# Side-chain choices in a minibinder for a MEKHLA sensory domain

The target was a cyanobacterial signal transduction protein with a MEKHLA (PAS) sensory domain. The sequence used may cover just one domain of the protein.

Target sequence: MEPWLQPAALRQARRICVSFQRWTGRSLLPNPAEDDWSLGQQLFDWSQPVLSHGSEADPILNYGNQAALTLWEYLWTEWVQLPSRFTAEPMAQAERSTLLAQAARQGYTSHYSGIRISRTGRRFRIENACIWTVLDEAGNPVGQAATFDHWRFL

The site combined helices, strands and loops, and the binder was a 68-residue miniprotein that met it with two helices.

Starting binder: MTEEEKEEEFKLGMQPINMLGKWAKFDYKLAQKDPKLSKEQKKKALENYIEDLEILAEATELHEEDLQ

Folding the sequences together gives this model.
């Protein structure tokens, strides 16, 4: 069975979608399925990259749909063992402070732009990204997720 | 809103802040342990962490005000 359809991945897909709605008031997917299996397949196949990491002090990636895995050039099994800090260039402190303020005040940021690095070292700029806090079923924070609709190779 | 609803909403609003604080602390500790950073760079990391905490404190106050 595909790793993105295993119980832990299905649970994460649900959390990603529910948390997006909680913070933004909008549905992440256009027509989300009601059951976890179908929702998990929908999110994985969606054309827009979606990814998340956990709440560890040094966060580890724990979800990536097909679009994200293709863009960053990782297999799922590699992705979910990777510290997220290895997927991006460091950002300037002023930019980081802006992100922190937005996320702290509303639970998400929008219109974020930044430079990411694939497994093979390809640099690309993501644009119009939304980054939000992922909550578990009890409302505890379990990480962050991101989605974006545009990117440019550098 | 009942007092119970206010408490639940406050707890939910604090979840991003609590997690961001954890990561700000980790980033600071990582910088302090990095042998490649100068004393001036480590001092800057402390200043950045203090700024992070001020931002998070302001967000906490705003959450409290929103529930009044």
């Amino acid at each position: 069975m595909e790793p993105w359809l295993q119980p832990a991945a299905l649970r994460q897909a649900r959390r990603i979608c529910v948390s997006f709605q909680r913070w933004t008031g909008r549905s992440l997917l256009p027509n989300p399925a009601e059951d976890d299996w179908s929702l998990g397949q929908q999110l994985f196949d969606w054309s827009q990259p979606v990814l998340s990491h956990g709440s560890e002090a040094d966060p580890i990636l724990n979800y990536g749909n097909q679009a994200a895995l293709t863009l960053w050039e990782y297999l799922w099994t590699e992705w979910v063992q990777l510290p997220s800090r290895f997927t991006a260039e460091p950002m300037a402190q002023a930019e980081r402070s802006t992100l922190l303020a937005q996320a702290a005040r509303q639970g998400y940021t929008s219109h974020y732009s930044g430079i990411r690095i694939s497994r093979t070292g390809r640099r690309f700029r993501i644009e119009n990204a939304c980054i939000w806090t992922v909550l578990d079923e009890a409302g505890n924070p379990v990480g962050q997720a991101a989605t974006f609709d545009h990117w440019r190779f550098l | 809103m009942t007092e119970e609803e206010k408490e639940e909403e406050f707890k939910l609003g604090m979840q991003p802040i609590n997690m961001l604080g954890k990561w700000a602390k980790f980033d600071y500790k990582l910088a302090q342990k990095d042998p490649k950073l100068s004393k001036e760079q480590k001092k800057k990391a402390l200043e950045n962490y203090i700024e992070d905490l001020e931002i998070l404190a302001e967000a906490t106050e705003l959450h409290e005000e929103d529930l009044q």

One target helix presented a nonpolar patch (L100, A101, A103 and A104), with Q93, R96 and S97 at one end and R105 at the other. The site also included target R22 and W23, the loop from S55 to P59, and strand and loop residues between T133 and Q144. The binder's first helix reached across these regions, while its second lay along the helix bearing target L100.

Every structure and outcome here reflects a computational prediction, not a laboratory measurement. Each trial was made on the best design so far, called the baseline, and compared with it.

## Trial 1: A24W + I55E + H63W

With A24W + I55E + H63W, the binder was predicted to bind much worse, and the changes were dropped. Binder I55 had rested against target S97, L100 and A101, and binder H63 had hydrogen-bonded to the backbone of target A104. The variant could not be placed reliably. A charge on the nonpolar patch was one plausible cause, but either bulky tryptophan could have contributed.

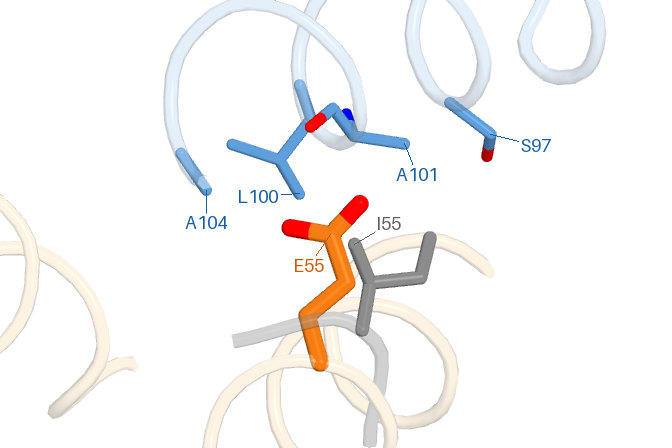
Binder change I55E overlaid on the earlier pose, with the old side chain gray, the new one orange, and target S97, L100, A101 and A104 blue. Only one of the repeated predictions is pictured each time, with dashes for its possible hydrogen bonds; a bond that most other predictions lack is treated as absent in the text.

## Trial 2: A24V

With A24V, the baseline was outperformed in predicted binding. Binder A24 had only grazed target R96, whereas valine reached target L100, and binder M19 gained contact with target S55. The slightly larger nonpolar side chain probably filled space beside the leucine. This variant became the baseline.

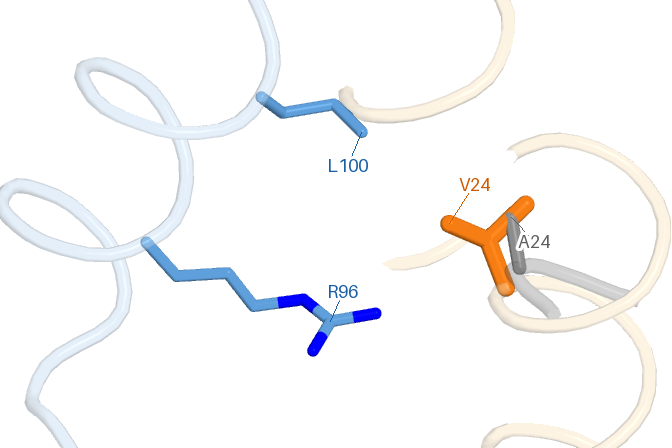
Binder change A24V beside target R96 and L100.

## Trial 3: F26G + D52E

F26G + D52E appeared highly detrimental to modelled binding and was not kept. Binder F26 had lain against target A57 and D58. Binder D52 had hydrogen-bonded to target Q93, formed a salt bridge with R96 and touched L100. No dependable pose emerged. Glycine removed a ring and glutamate pushed a charge farther out, so either might have been responsible.

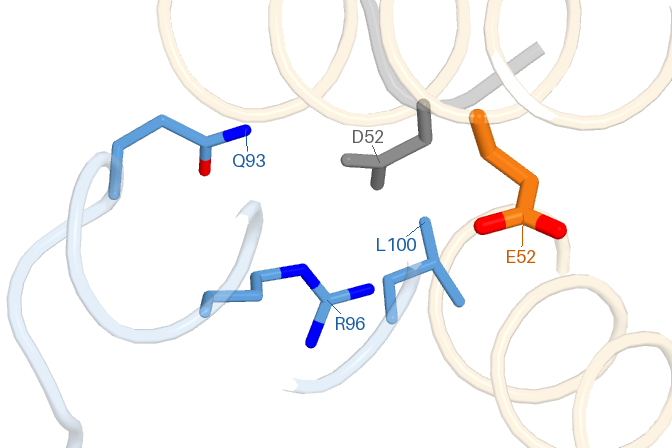
Binder change D52E overlaid on the earlier pose, with target Q93, R96 and L100.

## Trial 4: F26N + D52T

Under F26N + D52T, predicted binding was severely impaired, and the baseline stood. The binder's placement was again uncertain. Neutral threonine could not replace the salt bridge to target R96, and asparagine offered target A57 less nonpolar surface, but the two effects could not be separated.

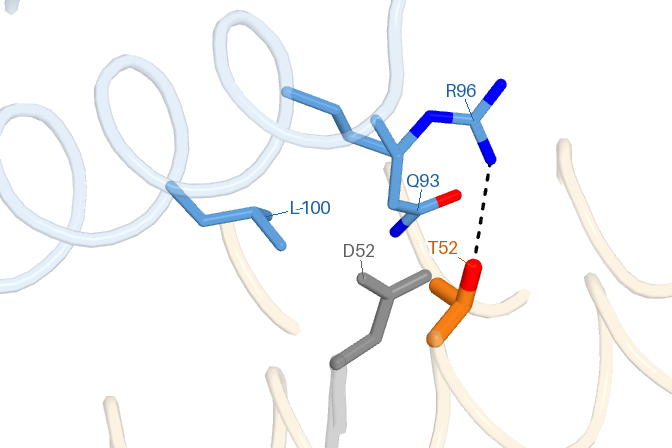
Binder change D52T near target Q93, R96 and L100.

## Trial 5: E3R + F26D

E3R + F26D came out ahead of the baseline in the prediction, and both changes were carried forward. Binder position 3 had no steady target contact before or after. Binder D26 still touched target A57, while contact with target D58 passed to binder L30. Binder W23 gained target L100, giving up target H53, S55 and a hydrogen bond to the E56 backbone.

This rearrangement may have helped, though neither change could be credited alone. The ring at binder position 26 was evidently dispensable, which cast suspicion on position 52 in trials 3 and 4.

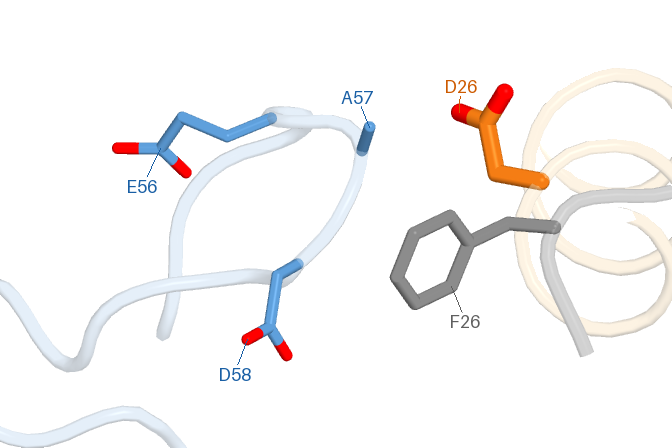
Binder change F26D beside target E56, A57 and D58.

## Trial 6: D52A + L56M

With D52A + L56M, the binder was expected to bind far worse, so the pair was discarded. No trustworthy complex was obtained. Alanine could make neither of binder D52's polar links to target Q93 and R96. Binder L56 had only brushed target A104, making the lost aspartate the likelier cause.

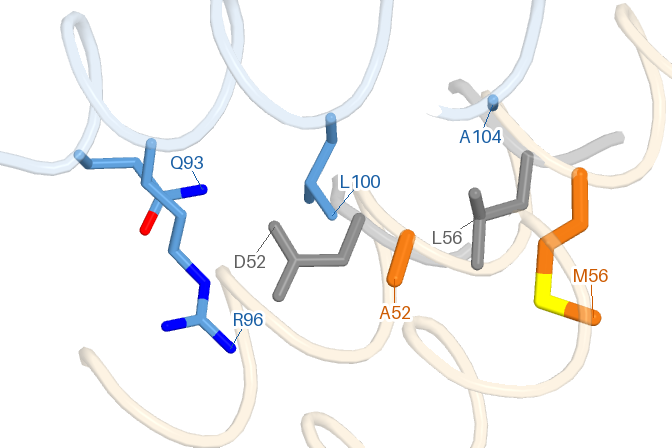
Binder changes D52A + L56M overlaid on the earlier pose, with target Q93, R96, L100 and A104.

## Trial 7: K22R + E51P + D52T

Against K22R + E51P + D52T, the baseline remained by far the better predicted binder. Binder K22 had hydrogen-bonded to the backbone of target S55, and binder E51 to target S97. The variant had no clear pose. Besides losing the aspartate, it put a proline in the second helix, where the missing backbone NH could have disrupted the fold.

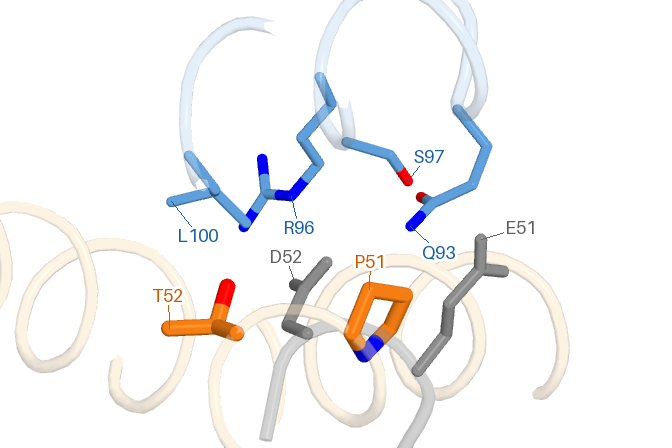
Binder changes E51P + D52T overlaid on the earlier pose, with target Q93, R96, S97 and L100.

## Trial 8: L12Y + L30F + D66S

L12Y + L30F + D66S appeared very harmful to computed binding and was set aside. Binder Y12 kept leucine's contacts with target R22 and W23, added a hydrogen bond to that arginine and reached target L135. However, binder F30 scarcely met target D58, and binder S66 lost the salt bridge to target R105. Binder W23 and A59 also parted from target L100 and R105, respectively. These losses apparently outweighed any local gain.

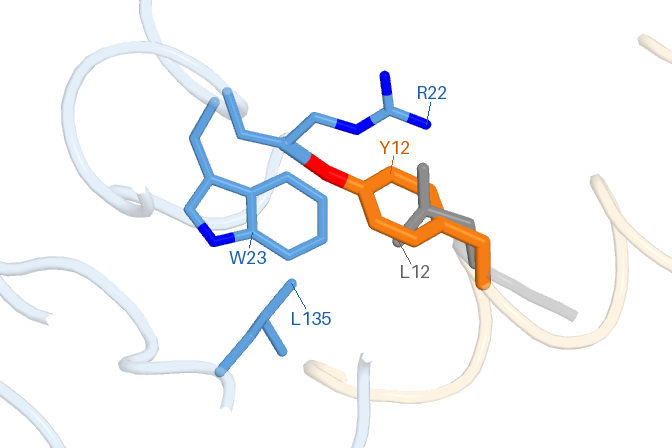
Binder change L12Y among target R22, W23 and L135.

## Trial 9: D52T

Under D52T alone, predicted binding was greatly impaired, and the baseline was retained. This single change left the binder without a reliable pose, so it could have accounted for trials 4 and 7. The aspartate's carboxylate probably anchored the second helix to target Q93 and R96, a role that neutral, branched threonine could not fill.

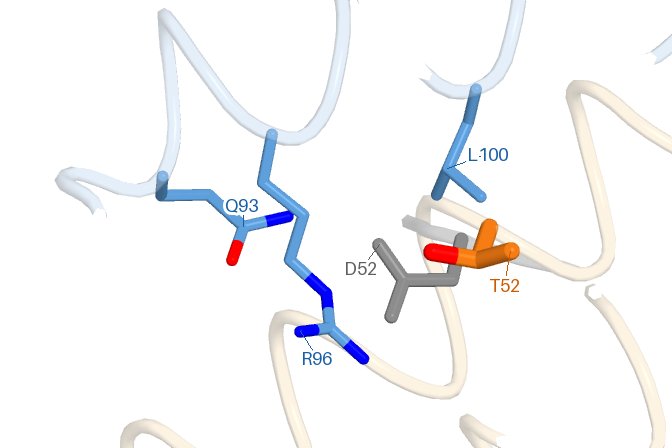
Binder change D52T overlaid on the earlier pose, with target Q93, R96 and L100.

## Trial 10: I17V + L30H + D52Q

I17V + L30H + D52Q came out far behind the baseline in the prediction and was dropped. Binder I17 had touched target A104, and binder L30 target D58, but the new contacts could not be established. Glutamine could offer hydrogen bonds but no charge for target R96, a likely cost to which the other changes may have added.

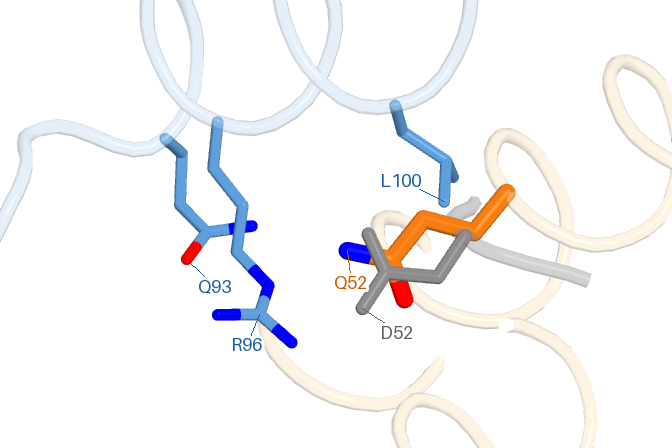
Binder change D52Q near target Q93, R96 and L100.

## Trial 11: P16W + V24D

With P16W + V24D, the binder was predicted to bind much worse, and neither change was kept. Binder P16 had nestled against target W23, G107 and T133, where tryptophan may have been too large. Aspartate put a charge where binder V24 had met target L100. With no credible pose, both explanations remained tentative.

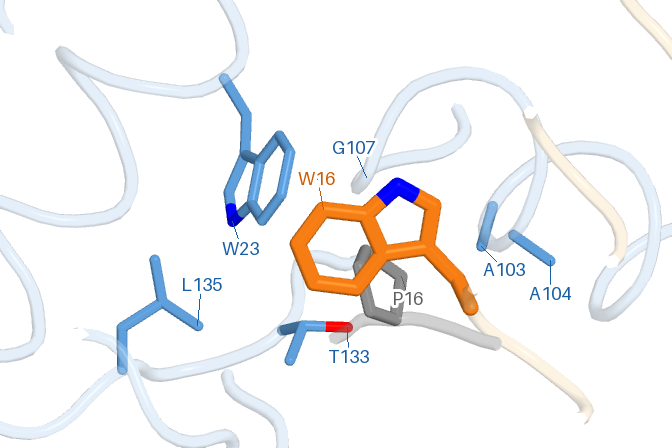
Binder change P16W among target W23, A103, A104, G107, T133 and L135.

## Trial 12: L12A + L20R + V24L

Against L12A + L20R + V24L, the baseline stayed much the better modelled binder. Binder L20 had covered target L100, A103 and A104, a surface poorly suited to arginine's charge. Alanine also shortened the side chain facing target R22 and W23, and leucine may have crowded target L100. The variant's position was unresolved, and no change was isolated.

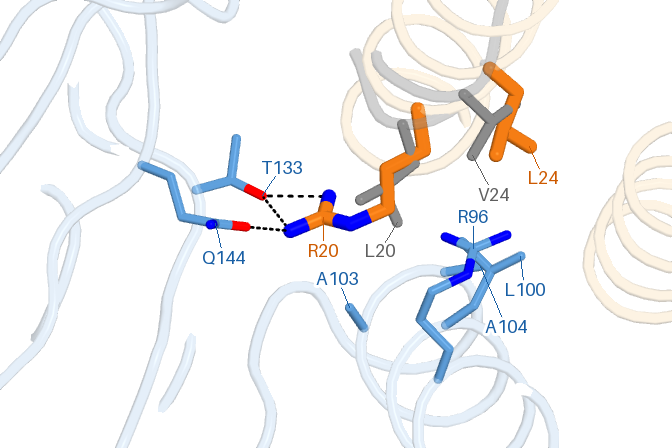
Binder changes L20R + V24L with target R96, L100, A103, A104, T133 and Q144.

## Trial 13: E51D + A59I

E51D + A59I appeared strongly detrimental to predicted binding and was discarded. The shorter binder D51 lost the hydrogen bond to target S97. Binder I59 added target A101 to its contacts with A104 and R105, and binder Q15 gained a hydrogen bond to the backbone of target G139. Yet binder P16, W23 and L62 lost target T133, L100 and R105, respectively. Isoleucine's bulk may have shifted a close-fitting helix, although the aspartate could also have mattered.

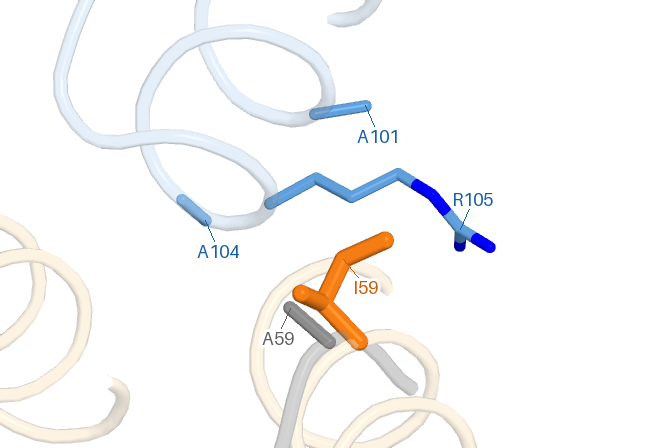
Binder change A59I beside target A101, A104 and R105.

## Trial 14: E51N

Under E51N, computed binding was essentially preserved, and the baseline kept its glutamate. Asparagine also hydrogen-bonded to target S97, suggesting that binder position 51 did not need a negative charge.

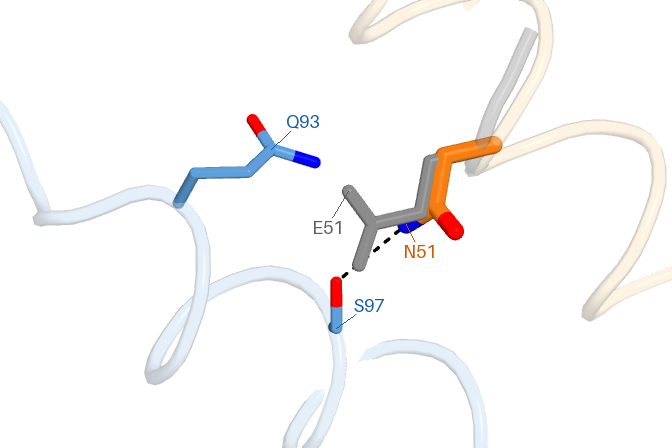
Binder change E51N near target Q93 and S97.

## Trial 15: Q15V + M19Q + V24T

Q15V + M19Q + V24T fell far behind the baseline in the prediction and was not adopted. Binder Q15 had lain against target L135 and P141, and binder M19 against target T133, P141 and G143. No convincing pose remained. Burying the polar groups of binder Q19 and T24 may have been costly, but the effect of V15 could not be excluded.

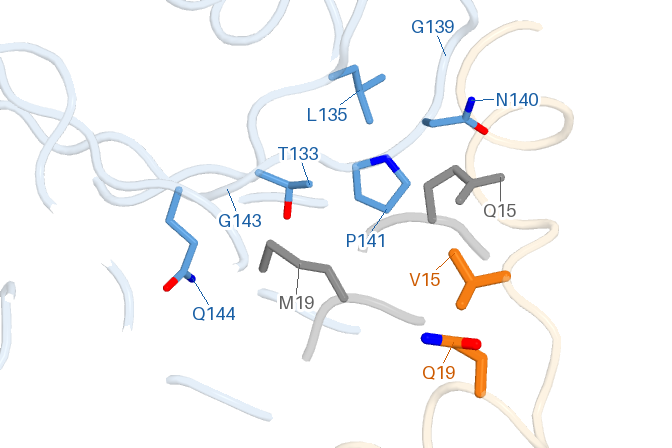
Binder changes Q15V + M19Q overlaid on the earlier pose, with target residues including T133, L135, P141 and G143.

## Trial 16: V24A

With V24A, the binder was expected to bind far worse, so valine stayed. Trimming the side chain that touched target L100 left no reliable placement, supporting the packing explanation from trial 2. The starting design had found a pose with alanine here, and the contacts did not explain this greater sensitivity.

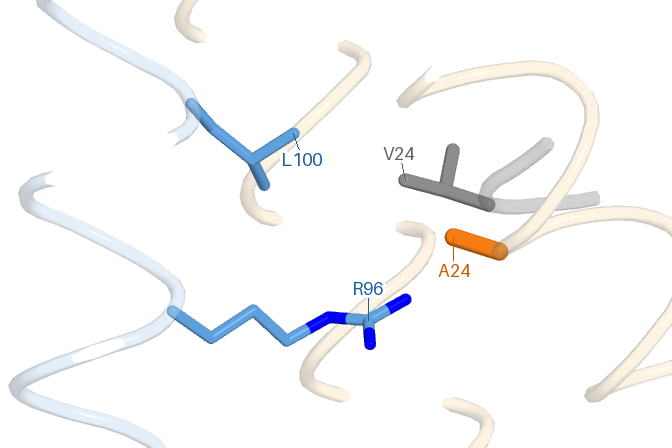
Binder change V24A overlaid on the earlier pose, with target R96 and L100.

## Trial 17: K22R + E51R + D66N

With K22R + E51R + D66N, the baseline was roughly matched in predicted binding and stayed in place. The changed residues lost their hydrogen bonds to target S55 and S97 and the salt bridge to target R105. Binder W23 moved from target L100 toward H53 and S55, hydrogen-bonding to the latter's backbone. Binder L30 left target D58, and binder D52 lost its hydrogen bond to target Q93 but kept its salt bridge.

The lost interactions therefore seemed dispensable or compensated, and similar losses were unlikely to explain trials 8 and 13 fully.

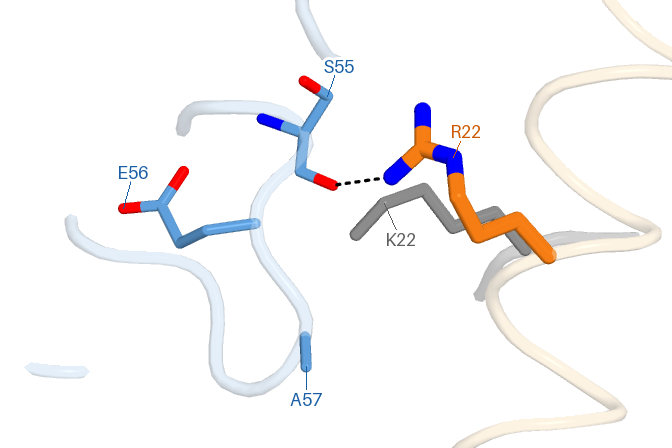
Binder change K22R beside target S55, E56 and A57.

## Trial 18: P16I + D26G + K44Q

P16I + D26G + K44Q appeared highly beneficial to predicted binding, and all three changes were kept. Binder I16 retained target W23 and T133 and exchanged G107 for P141. Binder G26 hardly touched target A57, and binder position 44 had no steady contact in either form. Binder L12 gained target P141, binder W23 gained target P59, and binder Q15 hydrogen-bonded to target N140. Meanwhile, binder Q15, M19 and A59 lost target L135, T133 and R105, respectively.

Replacing proline with isoleucine may have steadied the first helix and improved its nonpolar fit, while removing the aspartate may have eased repulsion from target D58. Neither effect was tested alone. Glycine's presence here also pointed to D52E as the problem in trial 3.

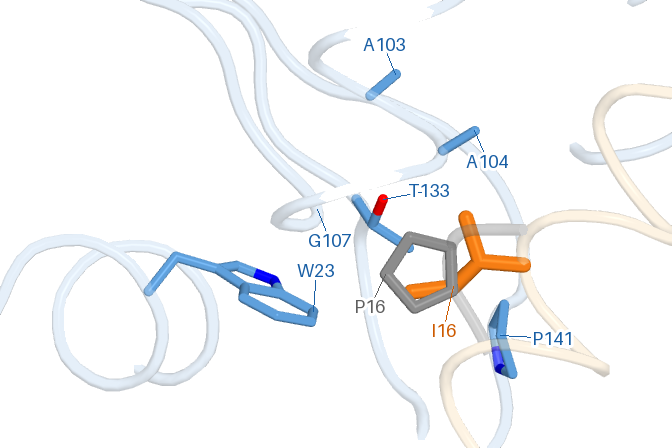
Binder change P16I among target W23, A103, A104, G107, T133 and P141.

## The resulting design

The best design was that of trial 18. It differed from the start by E3R + P16I + A24V + F26G + K44Q and was predicted to bind far better, with a confidently modelled interface.

Final binder: MTREEKEEEFKLGMQIINMLGKWVKGDYKLAQKDPKLSKEQKKQALENYIEDLEILAEATELHEEDLQ

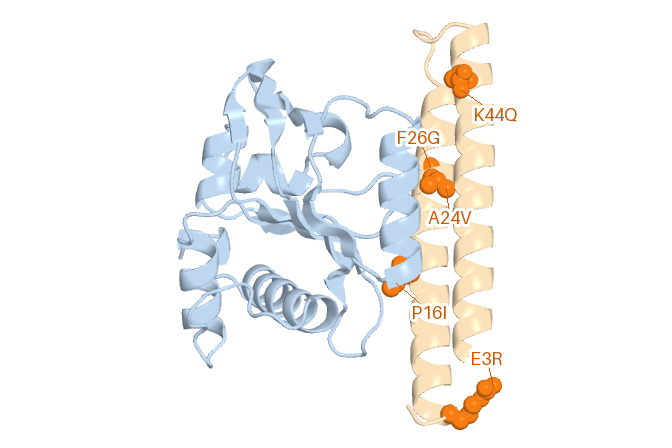
The whole final complex, with the target pale blue, the binder pale orange and side chains that differ from the start as orange spheres.

## What this target wants from a binder

The predictions favored a nonpolar core over target L100 to A104, supplied by binder I17, L20, W23, V24, I55, L56 and A59. Valine at position 24 had the most direct support, having beaten alanine in two backgrounds. Binder L12, I16 and M19 extended the packing around target W23, T133 and P141, though evidence for these came only from combined changes.

Beside that core, the predictions favored aspartate at binder position 52, paired with target R96. Every variant lacking it fared far worse, although only threonine was tested alone. Binder E9 and D27 formed salt bridges with target R22 and R96 but were never varied. Binder positions 22, 51 and 66 accepted some other polar residues, and position 26 needed no large side chain.

The predictions disfavored variants that put charged or polar groups on nonpolar contacts (L20R, V24D, I55E, M19Q), added considerable bulk at the interface (P16W, A59I) or introduced proline into a helix (E51P). Each of these came with other changes, so they stood as likely hazards to avoid, with their individual costs unknown.